The binder covered a strongly acidic face of its target, a DUF2004 domain-containing protein from Oceanirhabdus. Most of that face is helical, with aspartates and glutamates lining it and a few small or nonpolar residues between them. The structures and the binding effects described here were all computed; none was measured.

Target sequence: MLKQELIDFLNDNNLEFIDILKDEEDYTIFRMSYKFDKLELEGANAYADEECDGDKDEWNYDFFLPYLNDMAVDNVNDILDDFCEDELDFQFIAFDVPIEETKYNDFICSISIKDNGVNLEEYLLEVME

The binder was a minibinder of 63 residues, built from three helices.

Starting binder sequence: NRKTLEELLEEAKRELKEKGIKKFKDLRKFLQEFNKRLEENGKSILEFAAAYKEVKAEWRALR

Predicted starting complex, target first:
Amino acid sequence: MLKQELIDFLNDNNLEFIDILKDEEDYTIFRMSYKFDKLELEGANAYADEECDGDKDEWNYDFFLPYLNDMAVDNVNDILDDFCEDELDFQFIAFDVPIEETKYNDFICSISIKDNGVNLEEYLLEVME
Amino acid sequence: NRKTLEELLEEAKRELKEKGIKKFKDLRKFLQEFNKRLEENGKSILEFAAAYKEVKAEWRALR
């Protein structure tokens, strides 16, 4: 059930569609990225500077990257809720923000009709073996 | 003639309610304008990061 409407919606909300993992009549599973804007990155930086007492590893892994990840998860939840409203269900799994590329947080998402029975975690376990 | 962070937050919360912002993309634009107002009033990016969370929480409660 992937449609251009979904891809256009993602782009309007600082999300980038990456590719399809599975697309059926009543559900789709796909990859996308959340793109941090300048203010979000600067805010995470300032947060890590304020909270960290330790070295650069602590700064990154205990403060900066978790802050970015939490923000992306929170925003993706709100964005997908805007798309799905009362008509569709969504699920997602966030990857960690990679230390080598902090501008993006990658996600695997499912969008489906209500009561479809799709379970994203089960799907991923099956394909990853 | 700088406003306090508390005054700026109350103004932003009032404006959110008056504008009836329902979509996240419009909230994002609102937050960019809010940050400009914070800068004009001498607030730090750390203060914006904290205020961002409060404004978003208010938006979520209103929609």

In the starting model, helices 2 and 3 of the binder did most of the work. Binder R28 formed salt bridges with the target's D37 and E40, and binder K56, R60 and R63 paired with acids among D74, D78, D81 and D82. Between these charged ends, binder I45, L46, F48 and A49 lay against the target's L39, E42, G43, A46 and E50. Binder F24 sat against N75 and I79, and K23 reached D82 and E85.

The first variant carried A49->L, in helix 3 of the binder. It ranked better than the parent sequence, and the change was carried forward. Alanine had rested on the target's G43, and leucine stayed there. Binder I45 also came to touch G43, and Q32 gained a hydrogen bond to D37. The larger nonpolar side chain probably covered more of the surface around this glycine.

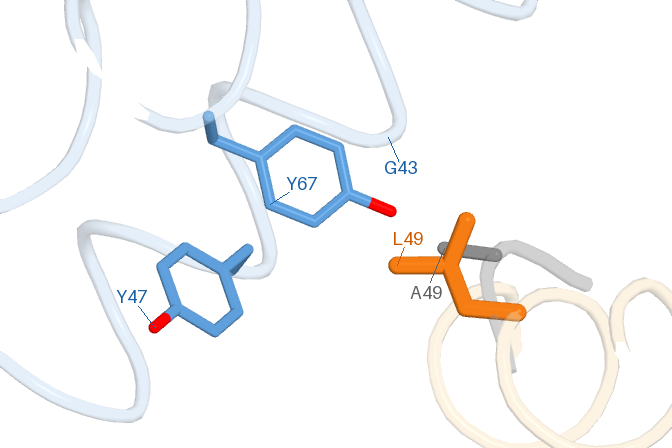
Binder change A49->L beside the target's G43, Y47 and Y67, with the old side chain gray, the new one orange and the target's residues blue. In every panel, a dashed line is a polar contact in that particular model; the text counts only contacts that most of the models share.

The next variant combined L46->Y and R60->W, both in helix 3. Computed binding went down by a large margin, so the parent sequence was unchanged. In the parent, L46 lay against the target's A46 and E50, while R60 formed salt bridges with D74 and D78. The model gave no trustworthy placement for either new side chain. Losing a positive charge beside two aspartates may have contributed, but the two changes were not separated.

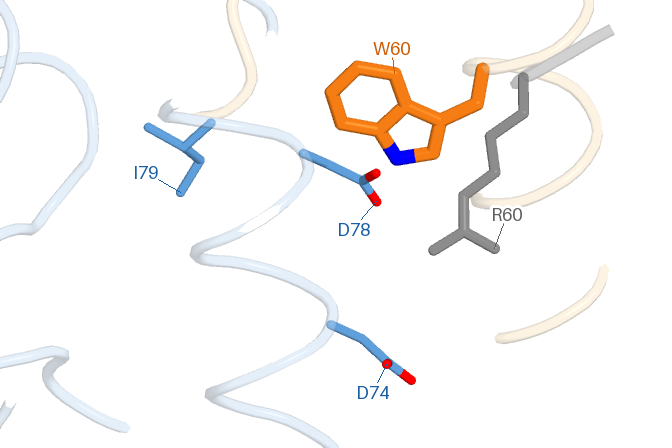
Binder change R60->W beside the target's D74, D78 and I79.

K25->Y, in helix 2, was then made alone. It was strongly disfavored by the calculation and was not kept. The lysine had made only light contact with the target's D12 and N13. Tyrosine rested more firmly on D12, yet the hydrogen bond from binder Q32 to D37 disappeared. A likely factor is that tyrosine lacks the lysine's positive charge, which suits an acidic neighbor.

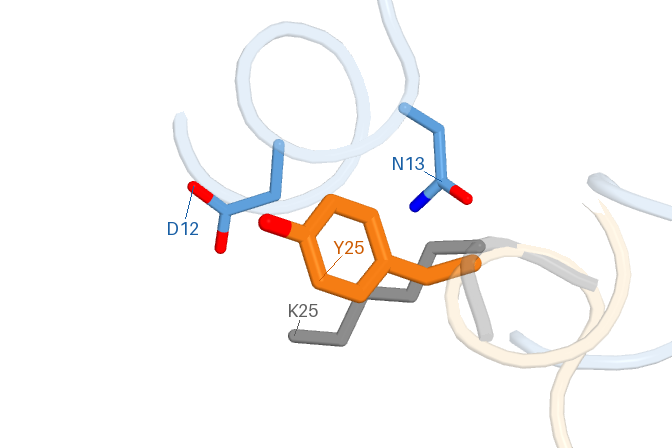
Binder change K25->Y beside the target's D12 and N13.

The following variant paired N35->H in helix 2 with Y52->E in helix 3. By the model it was more likely to bind than the parent sequence, and both changes were carried forward. Histidine kept asparagine's place against the target's L39. Y52 had only grazed N75, and glutamate held no steady contact. Binder Q32 also lost its hydrogen bond to D37, and K56 its salt bridge with D78. These contacts do not explain the gain, nor do they show which change produced it.

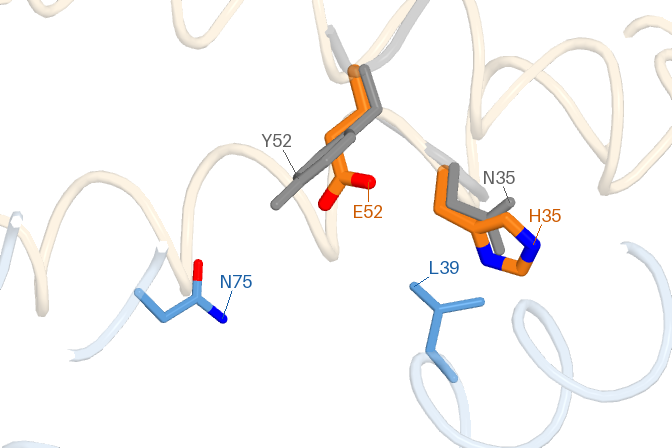
Binder changes N35->H and Y52->E beside the target's L39 and N75.

Q32->K, in helix 2, came next. It ranked about the same as the parent sequence, which was retained. Glutamine had lightly touched the target's D37, and lysine formed a salt bridge with it. The opposite charges fit, but any benefit from the new pairing was presumably small or offset elsewhere.

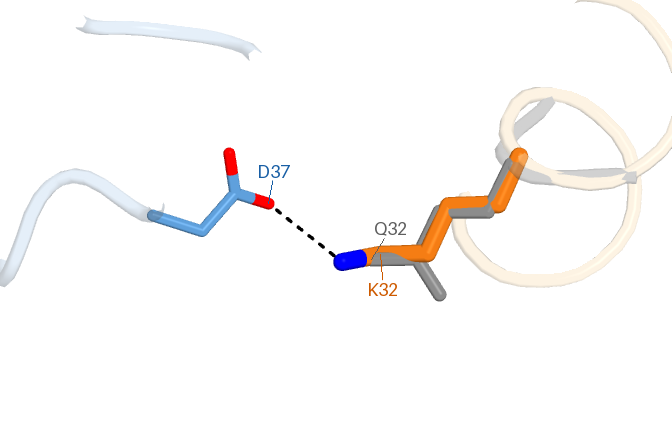
Binder change Q32->K beside the target's D37.

I45->M and R60->H, both in helix 3, were made together. Computed binding went up, and the pair joined the parent sequence. Methionine kept isoleucine's contacts with the target's L39, E42 and G43 and added A46. Histidine exchanged arginine's salt bridges with D74 and D78 for a hydrogen bond and close contact with D78. Binder Q32 regained its hydrogen bond to D37, while salt bridges from K25 to D12 and from K56 to D74 were lost. Methionine's long, flexible side chain may have helped, though the histidine could also have mattered.

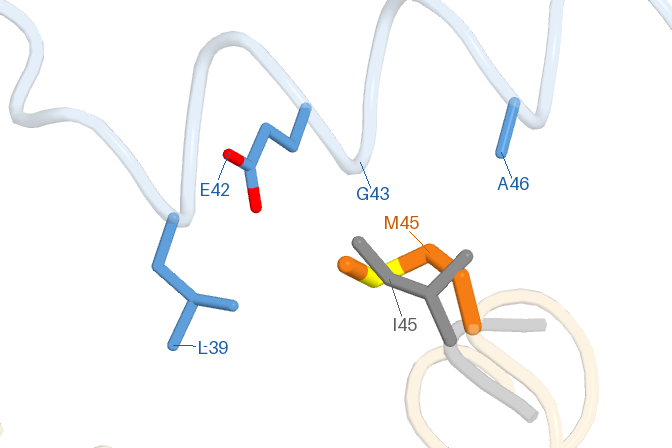
Binder change I45->M beside the target's L39, E42, G43 and A46.

A variant with F48->E and H60->S in helix 3 followed. It was far less likely to bind, by the model, and neither change was kept. The phenylalanine had lain against the target's L39, and the histidine had contacted D78. No reliable position emerged for either replacement. Placing a negative charge in a nonpolar contact on an acidic surface is a plausible cause, but the serine may have added to the loss.

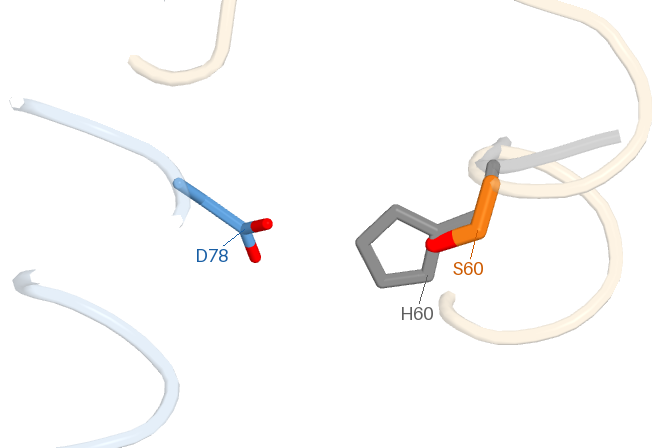
Binder change H60->S beside the target's D78.

K25->L in helix 2 was combined with M45->V in helix 3. The pair was expected to hurt binding badly, and the parent sequence stayed in place. Leucine still made only light contact near D12 and N13. Valine kept the target's A46 but lost L39, E42 and G43, while binder W59 and H60 came away from D78. Valine's shorter side chain probably reached less of the surface, although the lost lysine charge could also have counted.

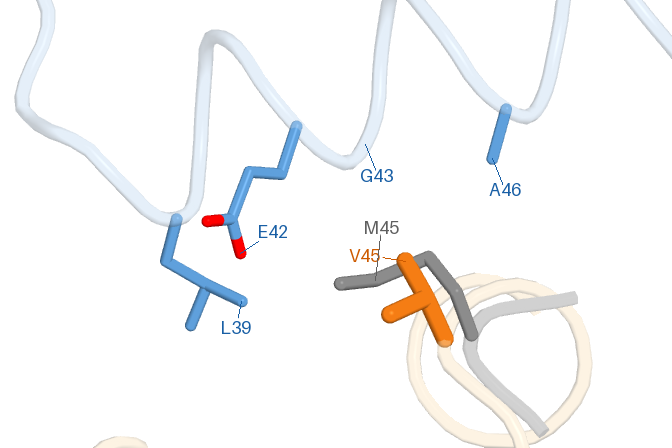
Binder change M45->V beside the target's L39, E42, G43 and A46.

W59->Y, near the end of helix 3, was tested by itself. It ranked level with the parent sequence and was not carried forward. Tryptophan had rested on the target's D78, whereas tyrosine made only slight contact with D78 and D82. Binder K56 also lost its hydrogen bond to N75. Tyrosine is still a large aromatic residue, which may be why so little changed.

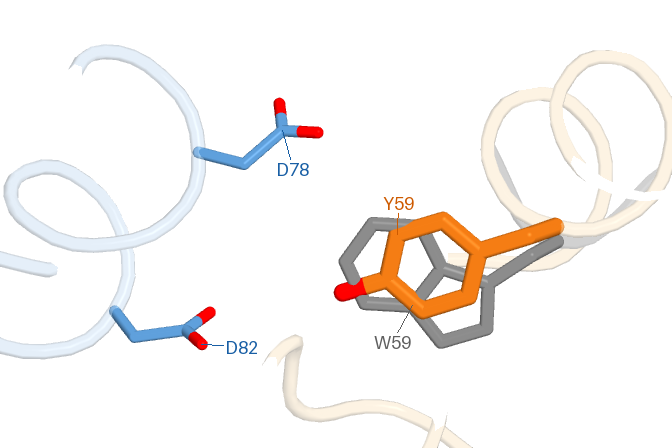
Binder change W59->Y beside the target's D78 and D82.

The next pair was F48->N and W59->R, again in helix 3. Computed binding fell steeply, and the parent sequence was kept. In the parent, F48 covered the target's L39 and W59 touched D78. The model could not place either new residue with confidence. Asparagine is smaller and more polar than phenylalanine, a poor match for a leucine, but the arginine's share of the loss is unknown.

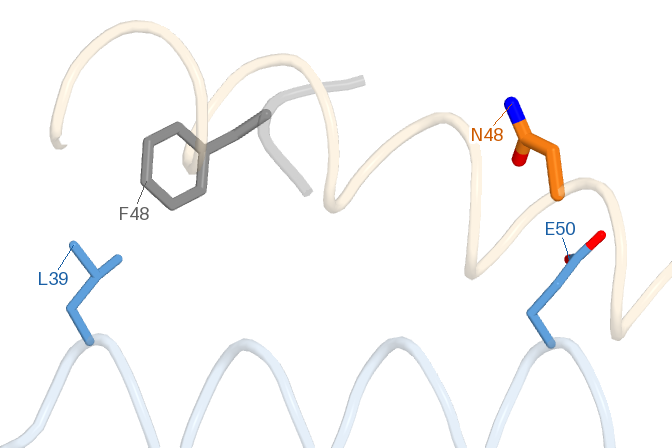
Binder change F48->N, laid onto the parent's pose, beside the target's L39 and E50.

L46->I in helix 3 was joined by R63->K in the loop at the binder's end. Together they left the ranking essentially unchanged, and the parent sequence went forward as before. Isoleucine kept leucine's contacts with the target's A46 and E50. Lysine kept salt bridges with D81 and D82 but lost the one with D78. Both replacements preserved the basic character of the original side chain, nonpolar in one case and positive in the other, which fits the small effect.

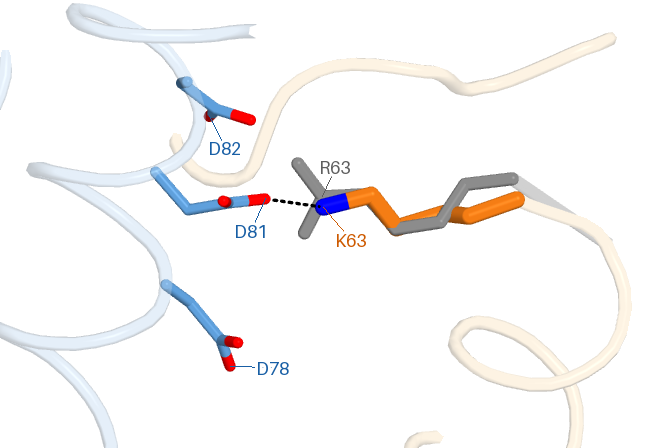
Binder change R63->K beside the target's D78, D81 and D82.

M45->S and R63->E were then combined. The variant was strongly disfavored by the calculation, and the parent sequence remained. Serine only brushed the target's A46, and glutamate held no steady contact where arginine had paired with D78, D81 and D82. Binder F48, W59 and H60 also lost contacts. Serine is small and polar, and glutamate repels nearby acids, so either change could have done harm.

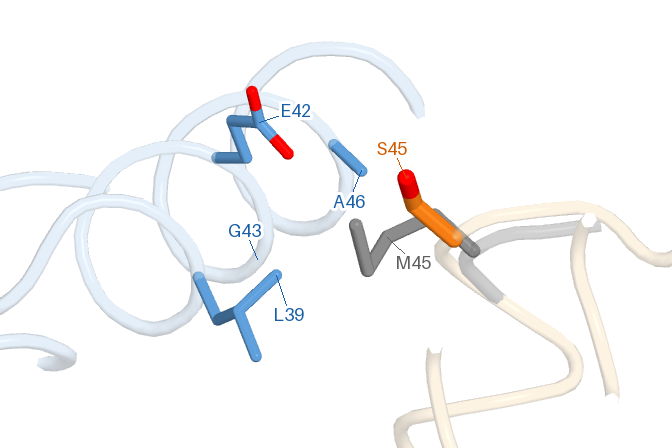
Binder change M45->S beside the target's L39, E42, G43 and A46.

The next variant carried L49->S and R63->K. It ranked worse than the parent sequence and was set aside. Serine made only faint contact with the target's G43 and Y67, while lysine kept its salt bridges with D81 and D82. Because R63->K had made little difference alongside L46->I, the loss of leucine's nonpolar bulk is the likelier cause, though this pair does not prove it.

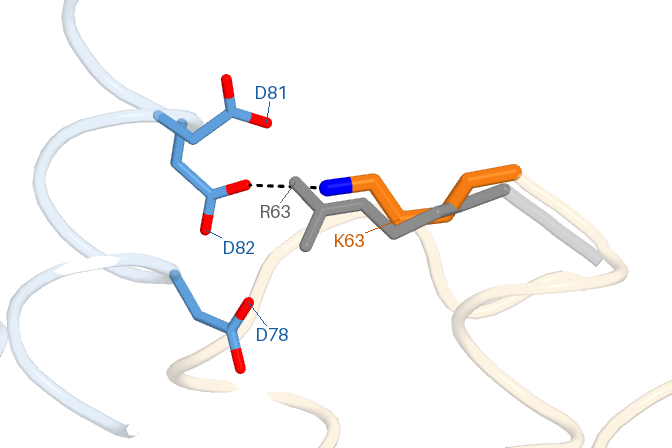
Binder change R63->K, here made with L49->S, beside the target's D78, D81 and D82.

R28->H in helix 2 was paired with R63->Y in the loop. Computed binding went down, and the parent sequence did not change. Histidine kept hydrogen bonds to the target's N14 and D37 and touched E40, but arginine's salt bridges with D37 and E40 and its hydrogen bond to Y34 were gone. Tyrosine held no steady contact. Weaker positive charge at both sites probably mattered, in shares that cannot be assigned.

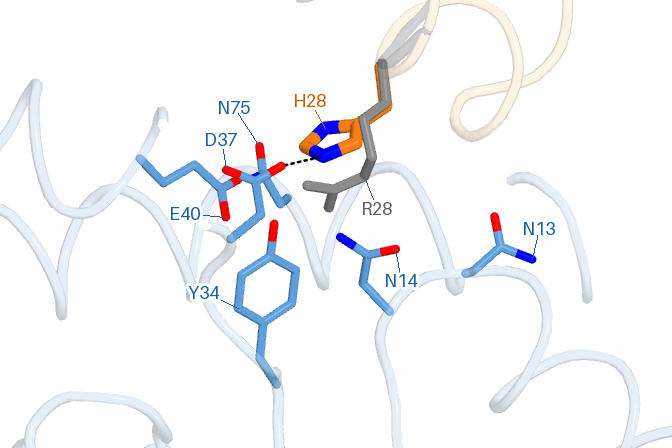
Binder change R28->H beside the target's N13, N14, Y34, D37, E40 and N75.

K25->A and H60->K formed the next variant. It was less likely to bind, by the model, and the parent sequence held. Lysine at position 60 gained salt bridges with the target's D74 and D78, while alanine still touched D12 and N13 only lightly. Elsewhere, binder K23 lost D82 and E85, and F24 lost D78. The new charge pairs evidently did not make up for the other losses.

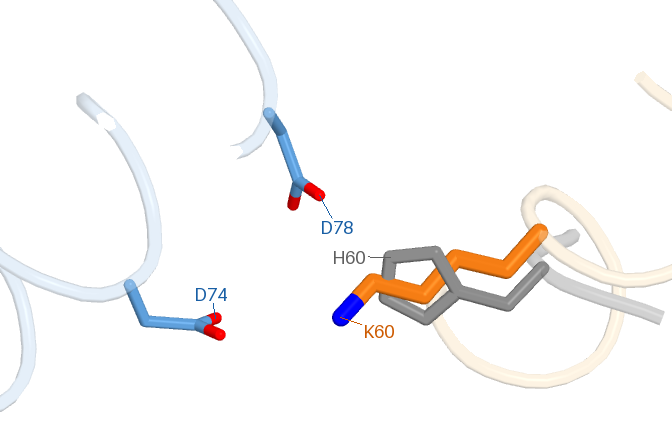
Binder change H60->K beside the target's D74 and D78.

L49->F was combined with R63->Q. The pair was expected to hurt binding severely and was not adopted. Phenylalanine touched the target's L39 as well as G43, but glutamine held no steady contact in place of arginine. Binder R28, Q32 and W59 each lost a contact. The bulkier ring may have fitted poorly, and the lost charge at position 63 may also have contributed.

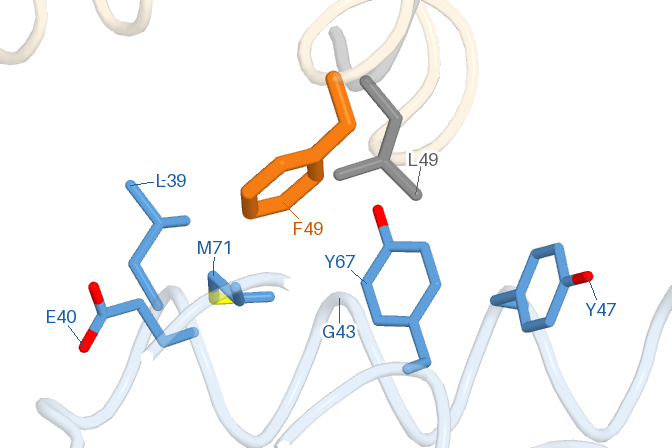
Binder change L49->F beside the target's L39, E40, G43, Y47, Y67 and M71.

M45->P, in helix 3, was made alone. It ranked far worse than the parent sequence, which was left as it stood. Proline only skimmed the target's A46, losing L39, E42 and G43, and binder F48 and H60 also lost contacts. Proline tends to disrupt helices, which probably disturbed more than this one position.

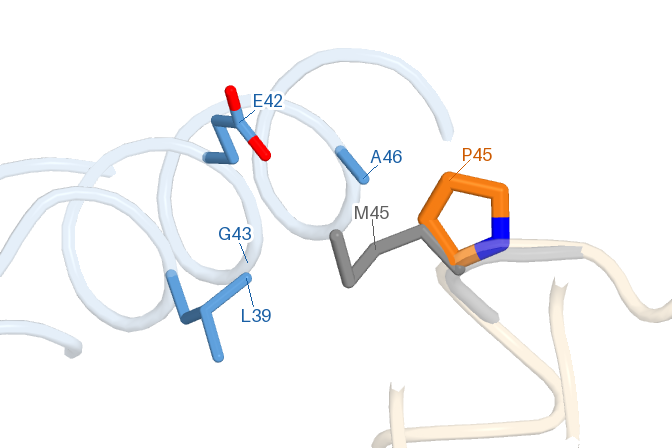
Binder change M45->P beside the target's L39, E42, G43 and A46.

E15->I in helix 1 was then paired with F48->Y in helix 3. The calculation favored neither this variant nor the parent sequence, and the parent was kept. Position 15 had no steady contact before or after. Tyrosine stayed against the target's L39, and binder Q32 came to touch L39 too. Retaining an aromatic ring probably preserved the contact.

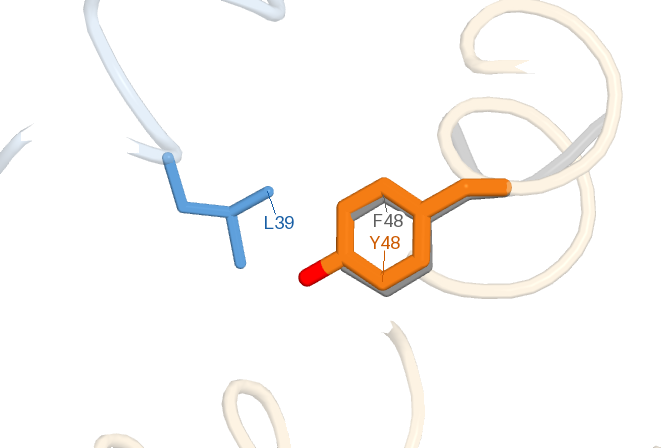
Binder change F48->Y, made with E15->I, beside the target's L39.

F48->Y appeared again, this time with L62->T, also in helix 3. Computed binding was about the same, and the parent sequence was not replaced. Position 62 made no steady contact with either residue. Tyrosine again lay against the target's L39, with binder Q32 nearby, consistent with an aromatic ring being enough here.

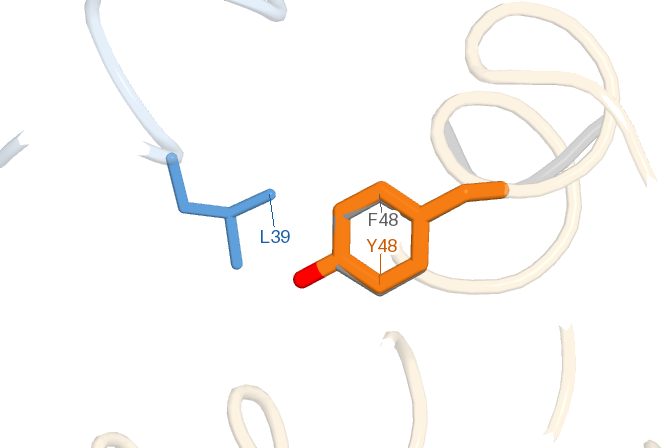
Binder change F48->Y, made with L62->T, beside the target's L39.

That was the last variant. The best design carried A49->L, N35->H, Y52->E, I45->M and R60->H, and it ranked far better than the starting binder.

Final binder sequence: NRKTLEELLEEAKRELKEKGIKKFKDLRKFLQEFHKRLEENGKSMLEFLAAEKEVKAEWHALR

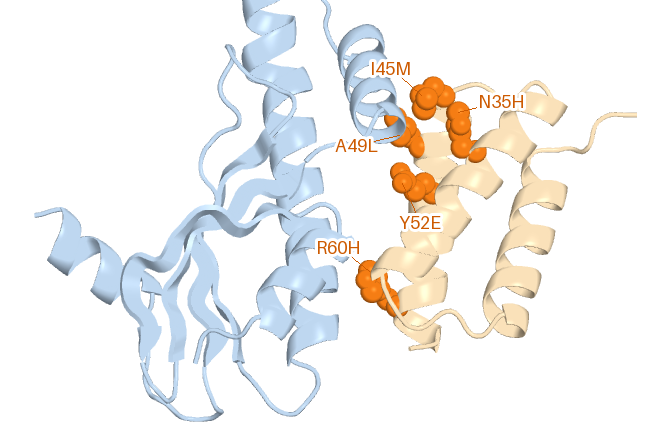
The whole final complex, with the target pale blue, the binder pale orange and the side chains that differ from the start shown as orange spheres.

The predictions favor a binder that sets a nonpolar strip along helix 3 against the target's L39, G43 and A46, with positive charge toward the acids around it. Position 45 favors a long, flexible methionine; valine, serine and proline all lost contacts there, and proline did so alone. Position 49 favors leucine over alanine, while serine and phenylalanine did worse in pairs. Position 48 needs an aromatic ring, since tyrosine matched phenylalanine, and glutamate and asparagine appeared in variants that ranked far worse. Position 46 accepted isoleucine, and position 59 accepted tyrosine.

Around that strip, arginine suits position 28, facing D37 and E40. Position 63 favors arginine or lysine near D81 and D82; its neutral and acidic replacements came only in losing pairs, so their own cost is uncertain. Lysine is the safer choice at position 25, where tyrosine alone was costly. At position 60, histidine came in with a gain, but its own effect was never isolated. The main things to avoid are acidic or small polar residues in the nonpolar strip, proline within helix 3, and the assumption that one more salt bridge will improve the ranking.